User: How can a binder cover exposed hydrophobic side chains when acidic and polar groups lie all around them? That is the problem at this largely helical site on a putative PIN family toxin from Segatella.

The target is: MVYAVIDTNIFVSALITHNSNASTVRVLESLFLHRIIPLYNDDIIKEYDEVLHRAKFKLSDDQICTVIELVKQNGIDSSRFPYAGEMPDEDDRVFYEVESVN

The starting minibinder is: SPRILSSTVRILGEQDGRYIYLVDIKKIDKDGNEKTVQVIVFPTEGDPLKWNLLAREEDKNGNVRFYVAAVKLKEGDTVKDLIEKVKEKILQQ

Co-folded model of the target and the binder:
């Protein structure tokens, strides 16, 4: 199990393409299986909200809200842990970014 | 025509006194294609009637897509009503 900031492009790719690429599938399956716990703070949520609301994506408010709820309800607010050494998992304090290869 | 072939429901976890469900669905979609769908069904903070769906849908060739949706309950609706609304929403996809 790993703590990670999920790249916004993972959600963009998942919501606007008919067939998800290997990177998007791998990240979202890992989230399904609780292998990745999303890290978020206000800035990360603001970025998801701003990017997903771009008119070219034609996403509904419900779709965008569901993504934000997914991250918040399955993730950890990293503002409660000002640095990685205070994470709740005693066995693993690995902090890394998951990137899209789109 | 689109229809549900089978479904099962499991409790995946709990958040703030409400369950998170995993719904496994086999369906025939609007194009006549058989799909398997796994749906995480989770509540909305601050709105007890709005439920969120994250779906993983796989075709017979192993191609996968993900999508999100929401369903709205009425006061007095049960878990059974929720699951029926989830199935209905998945058939629309």
């Amino acid at each position: 199990m790993v703590y990670a900031v999920i790249d916004t492009n993972i959600f963009v790719s998942a919501l606007i393409t008919h067939n998800s690429n290997a990177s998007t599938v791998r990240v979202l399956e890992s989230l399904f299986l609780h292998r990745i716990i999303p890290l978020y703070n206000d800035d990360i949520i603001k970025e998801y909200d701003e990017v997903l609301h771009r008119a070219k994506f034609k996403l509904s408010d419900d779709q965008i809200c569901t993504v934000i709820e997914l991250v918040k309800q399955n993730g950890i607010d990293s503002s409660r842990f000002p640095y990685a050494g205070e994470m709740p998992d005693e066995d693993d304090r690995v902090f890394y970014e998951v990137e899209s290869v789109n | 025509s689109p229809r549900i072939l089978s479904s099962t429901v499991r409790i995946l976890g709990e958040q703030d006194g409400r369950y998170i469900y995993l719904v496994d669905i086999k369906k025939i979609d609007k194009d006549g294609n058989e799909k398997t769908v796994q749906v995480i069904v989770f509540p909305t903070e601050g709105d007890p009637l709005k439920w969120n769906l994250l779906a993983r849908e796989e075709d017979k060739n192993g191609n996968v897509r993900f999508y999100v949706a929401a369903v709205k309950l009425k006061e007095g609706d049960t878990v059974k009503d929720l699951i029926e609304k989830v199935k209905e929403k998945i058939l629309q996809q």

Advisor: The binder lays its strands across target Phe32 and Leu70, near target Glu29, Asp62 and Glu69. All structures and binding effects here are computed, not measured. Residues are the binder's unless marked as the target's, and each trial is compared with the parent, the best design so far.

User: The first trial makes Phe42 to Trp and Leu49 to Asn. Phe42 rests on target Glu69 and Leu70; Leu49 has no lasting contact. What happens?

Advisor: It scores below the parent. No reliable binding geometry emerges, so crowding by the larger ring is only a guess.

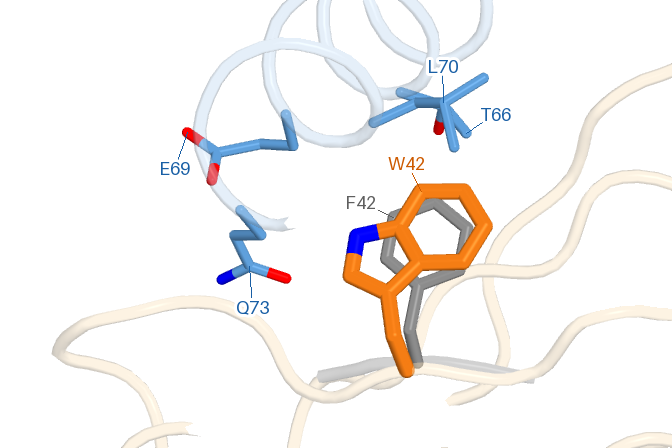
Phe42 to Trp, old side chain gray and new orange, with target Glu69 and Leu70 in blue. Only one of the repeated predictions is pictured each time, with dashes for its possible hydrogen bonds; the text counts only contacts that most of the models share.

User: What about Phe42 to Tyr, with Asp81 to Ser at a noncontacting helix position?

Advisor: This pair is also expected to hurt. The binder's placement is uncertain; perhaps the added hydroxyl fits poorly.

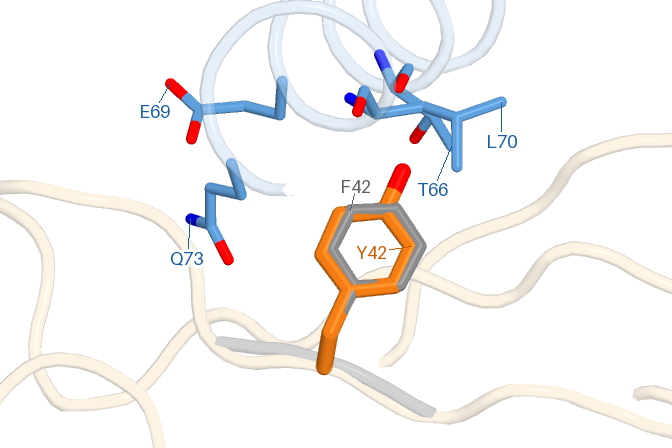
Phe42 to Tyr, overlaid on the parent, near target Glu69 and Leu70.

User: And Ile40 to Gln with Leu54 to Ala? Both old residues touch target Phe32, and Leu54 also reaches target Leu70.

Advisor: This scores far above the parent and takes its place. Gln40 still meets target Phe32, Ala54 keeps only target Leu70, and Ile20 takes over from Gln15 against target Gln73. Less bulk may let the sheet settle better, though neither replacement is tested alone.

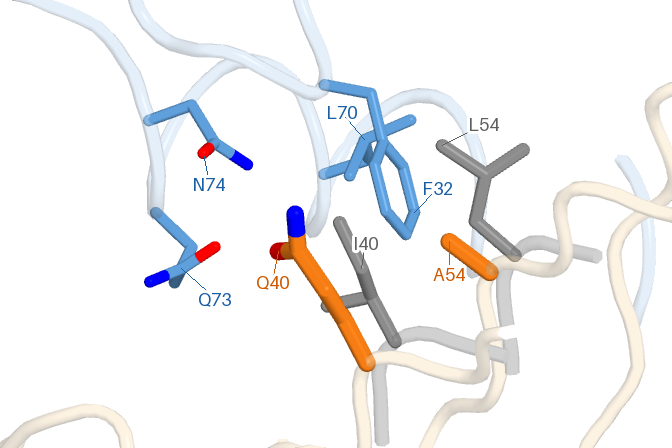
Leu54 to Ala and Ile40 to Gln near target Phe32, Leu70 and Gln73.

User: Consider Lys50 to Arg, Phe66 to Ile and Val68 to Asn. Lys50 pairs with target Asp62. On the fifth strand, Phe66 covers target Val25, Leu28, Glu29 and Phe32, and Val68 meets target Gln63, Thr66 and Val67.

Advisor: Together they are expected to hurt badly. There is no dependable model of the complex, but losing a ring and a nonpolar neighbor plausibly weakens packing.

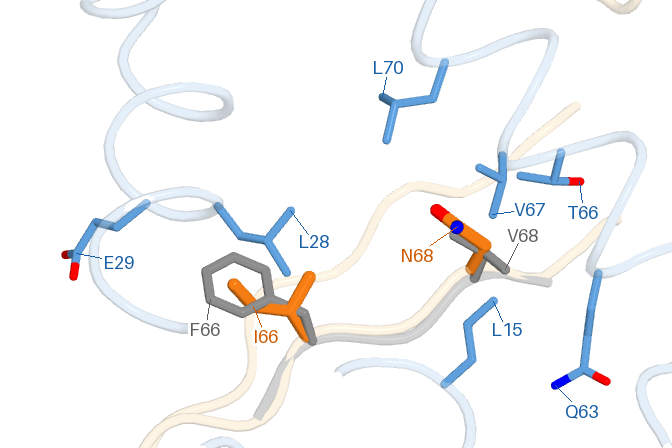
Phe66 to Ile and Val68 to Asn, overlaid on the parent, near target Leu28 and Val67.

User: How about Glu45 to Asp, Val64 to Leu and Phe66 to Tyr? Loop residue Glu45 lies near the like-charged target Glu69, while Val64 and Phe66 share target Val25.

Advisor: The result is about level, so the parent stays. Asp45 makes a backbone hydrogen bond with target Glu69, and Leu64 touches target Glu29. Tyr66 keeps the ring's contacts and hydrogen-bonds to that same Glu29, suggesting either aromatic serves.

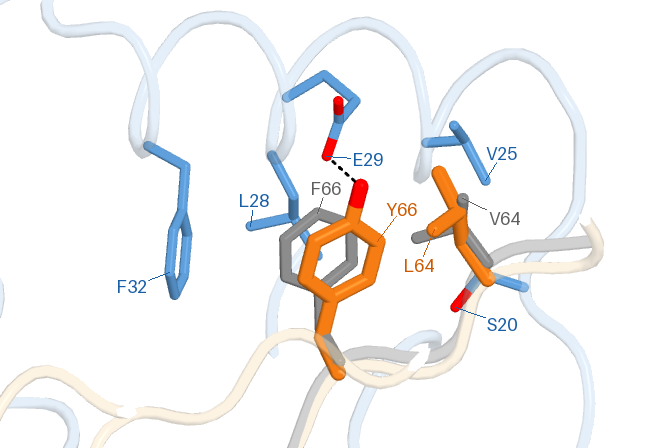
Phe66 to Tyr and Val64 to Leu near target Val25, Glu29 and Phe32.

User: And Leu53 to Asn with Ala70 to Asp? Leu53 grazes target Thr66; Ala70 sits against target Asp62.

Advisor: The variant scores far below the parent. It finds no convincing placement, possibly because one carboxylate would face another.

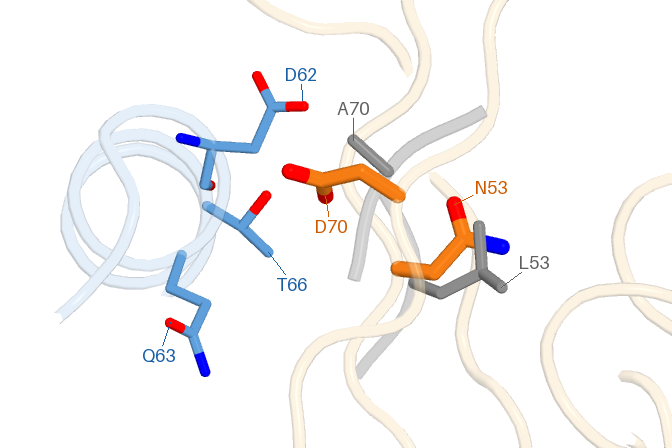
Ala70 to Asp and Leu53 to Asn, overlaid on the parent, near target Asp62 and Thr66.

User: What of Gln15 to Lys and Glu45 to Pro? Gln15, on the first strand, only brushes target Gln73, and Glu45 still neighbors target Glu69.

Advisor: These are expected to help, and both carry forward. Lys15 hydrogen-bonds to the backbone of target Lys72 and leans on target Gln73; Pro45 rests against target Glu69. The new bond, reduced repulsion or both could be responsible.

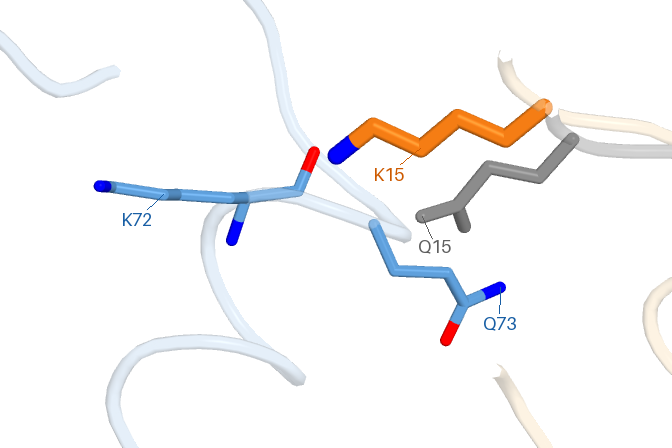
Gln15 to Lys near target Lys72 and Gln73.

User: Next come Phe42 to Ser and Ala69 to Ser. Phe42 now spans target Glu69, Leu70 and Gln73, while Ala69 bonds through its backbone to target Thr66.

Advisor: That scores far below the parent. Ser69 keeps the backbone bond, and Ser42 and Gln40 hydrogen-bond to target Gln73, but Asn52 loses its bond to target Thr66. The new polar contacts apparently cannot replace the ring's packing.

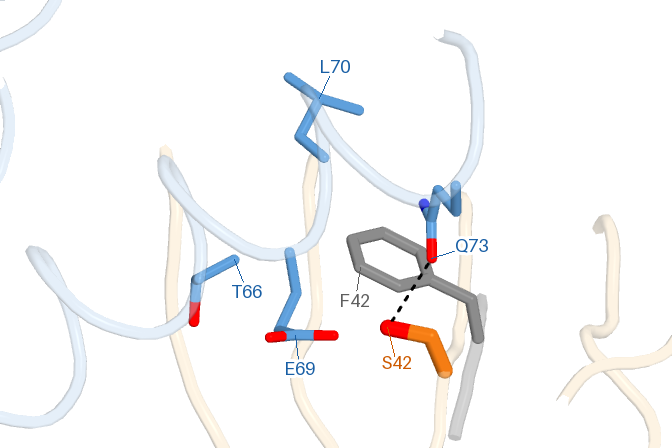
Phe42 to Ser near target Glu69, Leu70 and Gln73.

User: What about Thr36 to Leu, Thr44 to Arg and Pro45 to Glu? Neither threonine has a stable contact in the parent; Pro45 touches target Glu69.

Advisor: Scoring above the parent, this becomes the new one. Arg44 reaches from its loop to form a salt bridge and a hydrogen bond with the side chain and backbone of target Asp62, also touching target Cys65 and bonding to target Thr66. The binder shifts: Asn52 gains a bond to target Glu69, and Lys15 loses its bond to target Lys72. Glu45 makes a backbone bond with target Glu69 despite their like charges, and Leu36 stays uninvolved. Arginine's network is the likeliest cause, though it is not isolated.

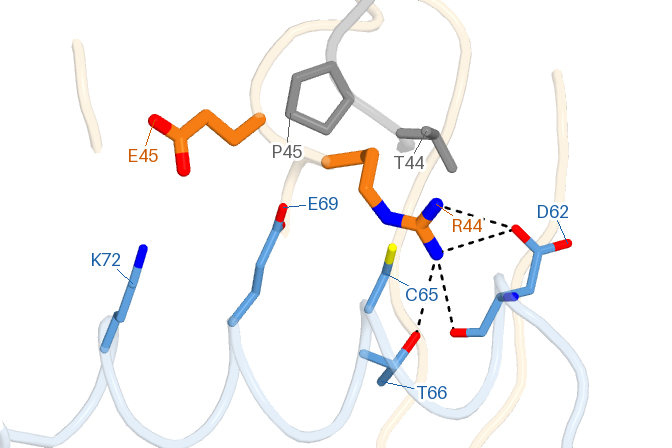
Thr44 to Arg and Pro45 to Glu near target Asp62, Thr66 and Glu69.

User: And Ile11 to Leu, Asn52 to Thr and Phe66 to Asn? Ile11 touches target Tyr96, Asn52 bonds to target Thr66 and Glu69, and Phe66 covers the patch around target Leu28.

Advisor: They are expected to hurt greatly. No trustworthy complex is predicted; loss of the aromatic ring is again a suspect.

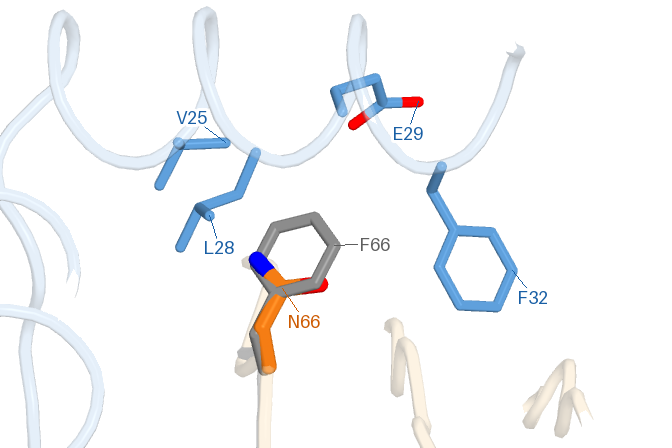
Phe66 to Asn, overlaid on the parent, near target Val25, Leu28 and Phe32.

User: Take Gln40 to Leu, Ala54 to Ile and Ala70 to Glu. Gln40 touches target Phe32 and bonds to target Gln73; the alanines meet target Leu70 and Asp62, respectively.

Advisor: This trial scores far below the parent. Leu40 loses the hydrogen bond, Ile54 reaches target Phe32 as well, and Glu70 puts negative charge beside target Asp62. Phe66, Val68 and Ala69 also lose contacts, so bulk and repulsion may be lifting the fifth strand.

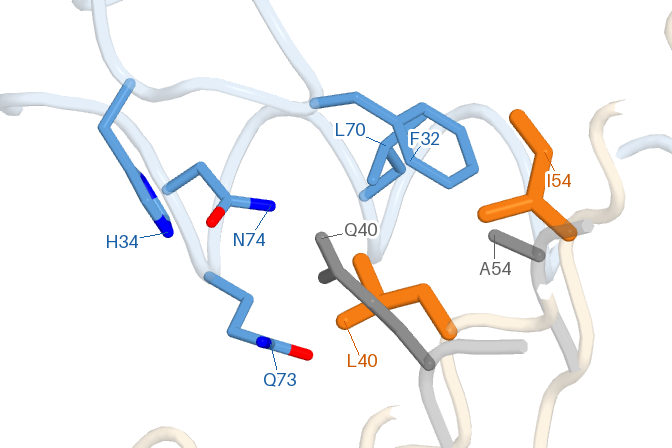
Gln40 to Leu and Ala54 to Ile near target Phe32, Leu70 and Gln73.

User: How do Leu12 to Gln, Phe42 to Leu and Arg44 to Lys fare? Leu12 skims target His34 and Val94, Phe42 lies over target Leu70, and Arg44 engages target Asp62, Cys65 and Thr66.

Advisor: They score far below the parent, with no reliable placement. Keeping hydrophobicity and charge may be insufficient without the flat ring or arginine's branched hydrogen-bonding group.

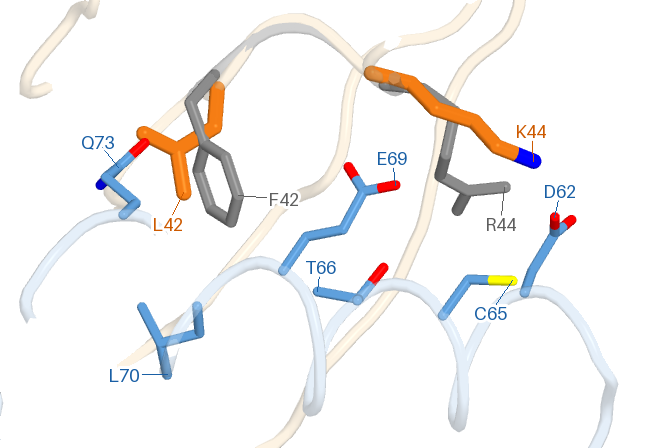
Phe42 to Leu and Arg44 to Lys, overlaid on the parent, near target Asp62 and Leu70.

User: And Tyr19 to Arg with Ala70 to Thr? Tyr19 has no lasting contact; Ala70 adjoins target Asp62.

Advisor: Little change is predicted, and the parent stands. Arg19 stays unengaged and Thr70 meets target Asp62, though Ala69 loses its backbone bond. A small neutral residue seems acceptable here.

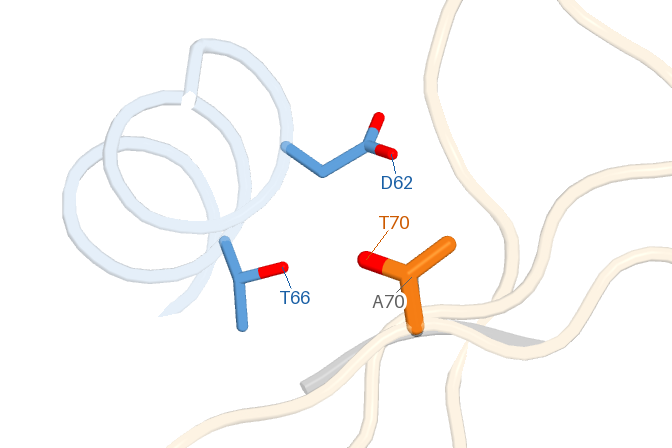
Ala70 to Thr near target Asp62 and Thr66.

User: What about Val9 to Arg and Val64 to Met? Val9 grazes target Val98; Val64 touches target Val25.

Advisor: This roughly ties the parent and is not kept. Arg9 finds no steady partner, Met64 retains target Val25, and Phe66 trades target Glu29 for target Ala14, Leu15 and Leu70. Position 64 appears to tolerate a longer nonpolar chain, at least in this combination.

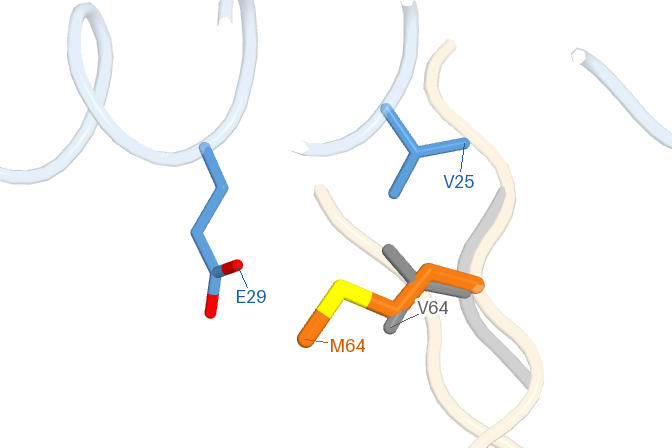
Val64 to Met near target Val25 and Glu29.

User: What of Ile20 to His, Phe42 to Gln and Ala70 to His? Ile20 touches target Gln73, Phe42 spans target Glu69, Leu70 and Gln73, and Ala70 meets target Asp62.

Advisor: This scores below the parent. His20 bonds to target Gln73 and His70 touches target Asp62. Gln42 bonds to the backbone of target Glu69 but leaves target Leu70, and Arg44 loses its hydrogen bonds; either loss could matter.

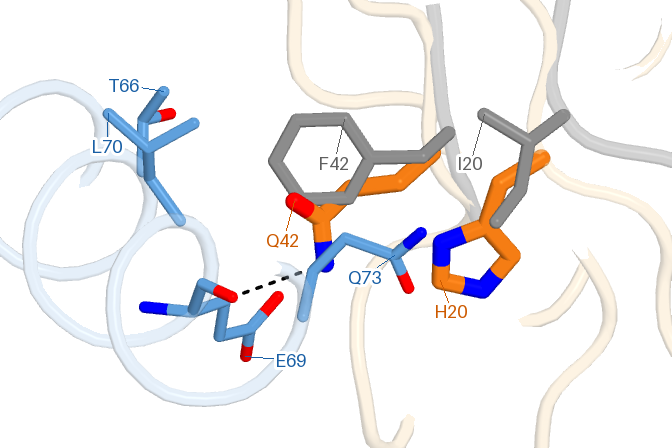
Phe42 to Gln and Ile20 to His near target Glu69, Leu70 and Gln73.

User: Suppose Val64 to Met comes with Gln38 to Lys? Val64 rests on target Val25, and Gln38 just brushes target Phe32.

Advisor: That pairing is expected to hurt, so the parent stays. Lys38 remains marginal, and Met64 touches target Val25 and Glu29, while Arg56 stops packing against the latter. The earlier tie with Met64 casts suspicion on Lys38 or the combination, but the contacts give no clear explanation.

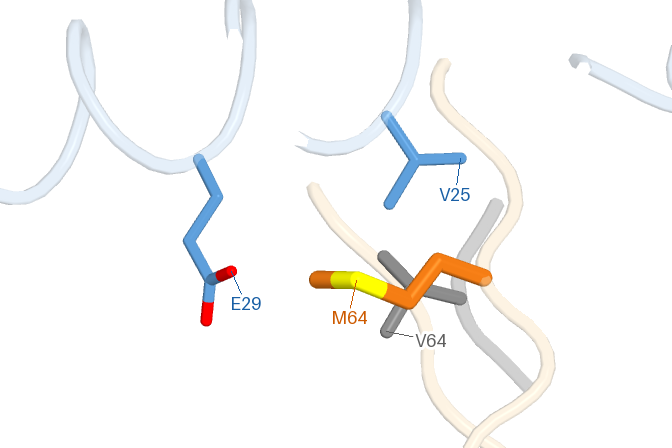
Val64 to Met beside target Val25 and Glu29.

User: Which design is best overall, and what does this target want?

Advisor: The best carries Gln15 to Lys, Thr36 to Leu, Ile40 to Gln, Thr44 to Arg and Leu54 to Ala. It scores far above the start, with a confidently predicted interface. Its sequence is: SPRILSSTVRILGEKDGRYIYLVDIKKIDKDGNEKLVQVQVFPREGDPLKWNLAAREEDKNGNVRFYVAAVKLKEGDTVKDLIEKVKEKILQQ

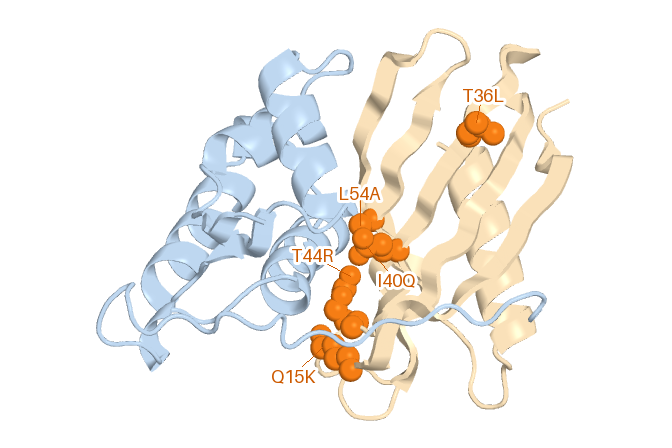
The final complex, target pale blue and binder pale orange, with changed side chains as orange spheres.

The predictions favor Phe42 over target Leu70, and Phe or Tyr at 66 over target Val25, Leu28 and Phe32. Between them, they favor small Ala54 together with Gln40. At the polar edge, they favor Arg44 and Lys50 against target Asp62, Asn52 bonding to target Thr66 and Glu69, and Arg56 paired with target Glu29. Although every trial combines replacements, the pattern argues against replacing Phe42, removing the ring at 66, adding bulk at 54 or placing an acid at 70.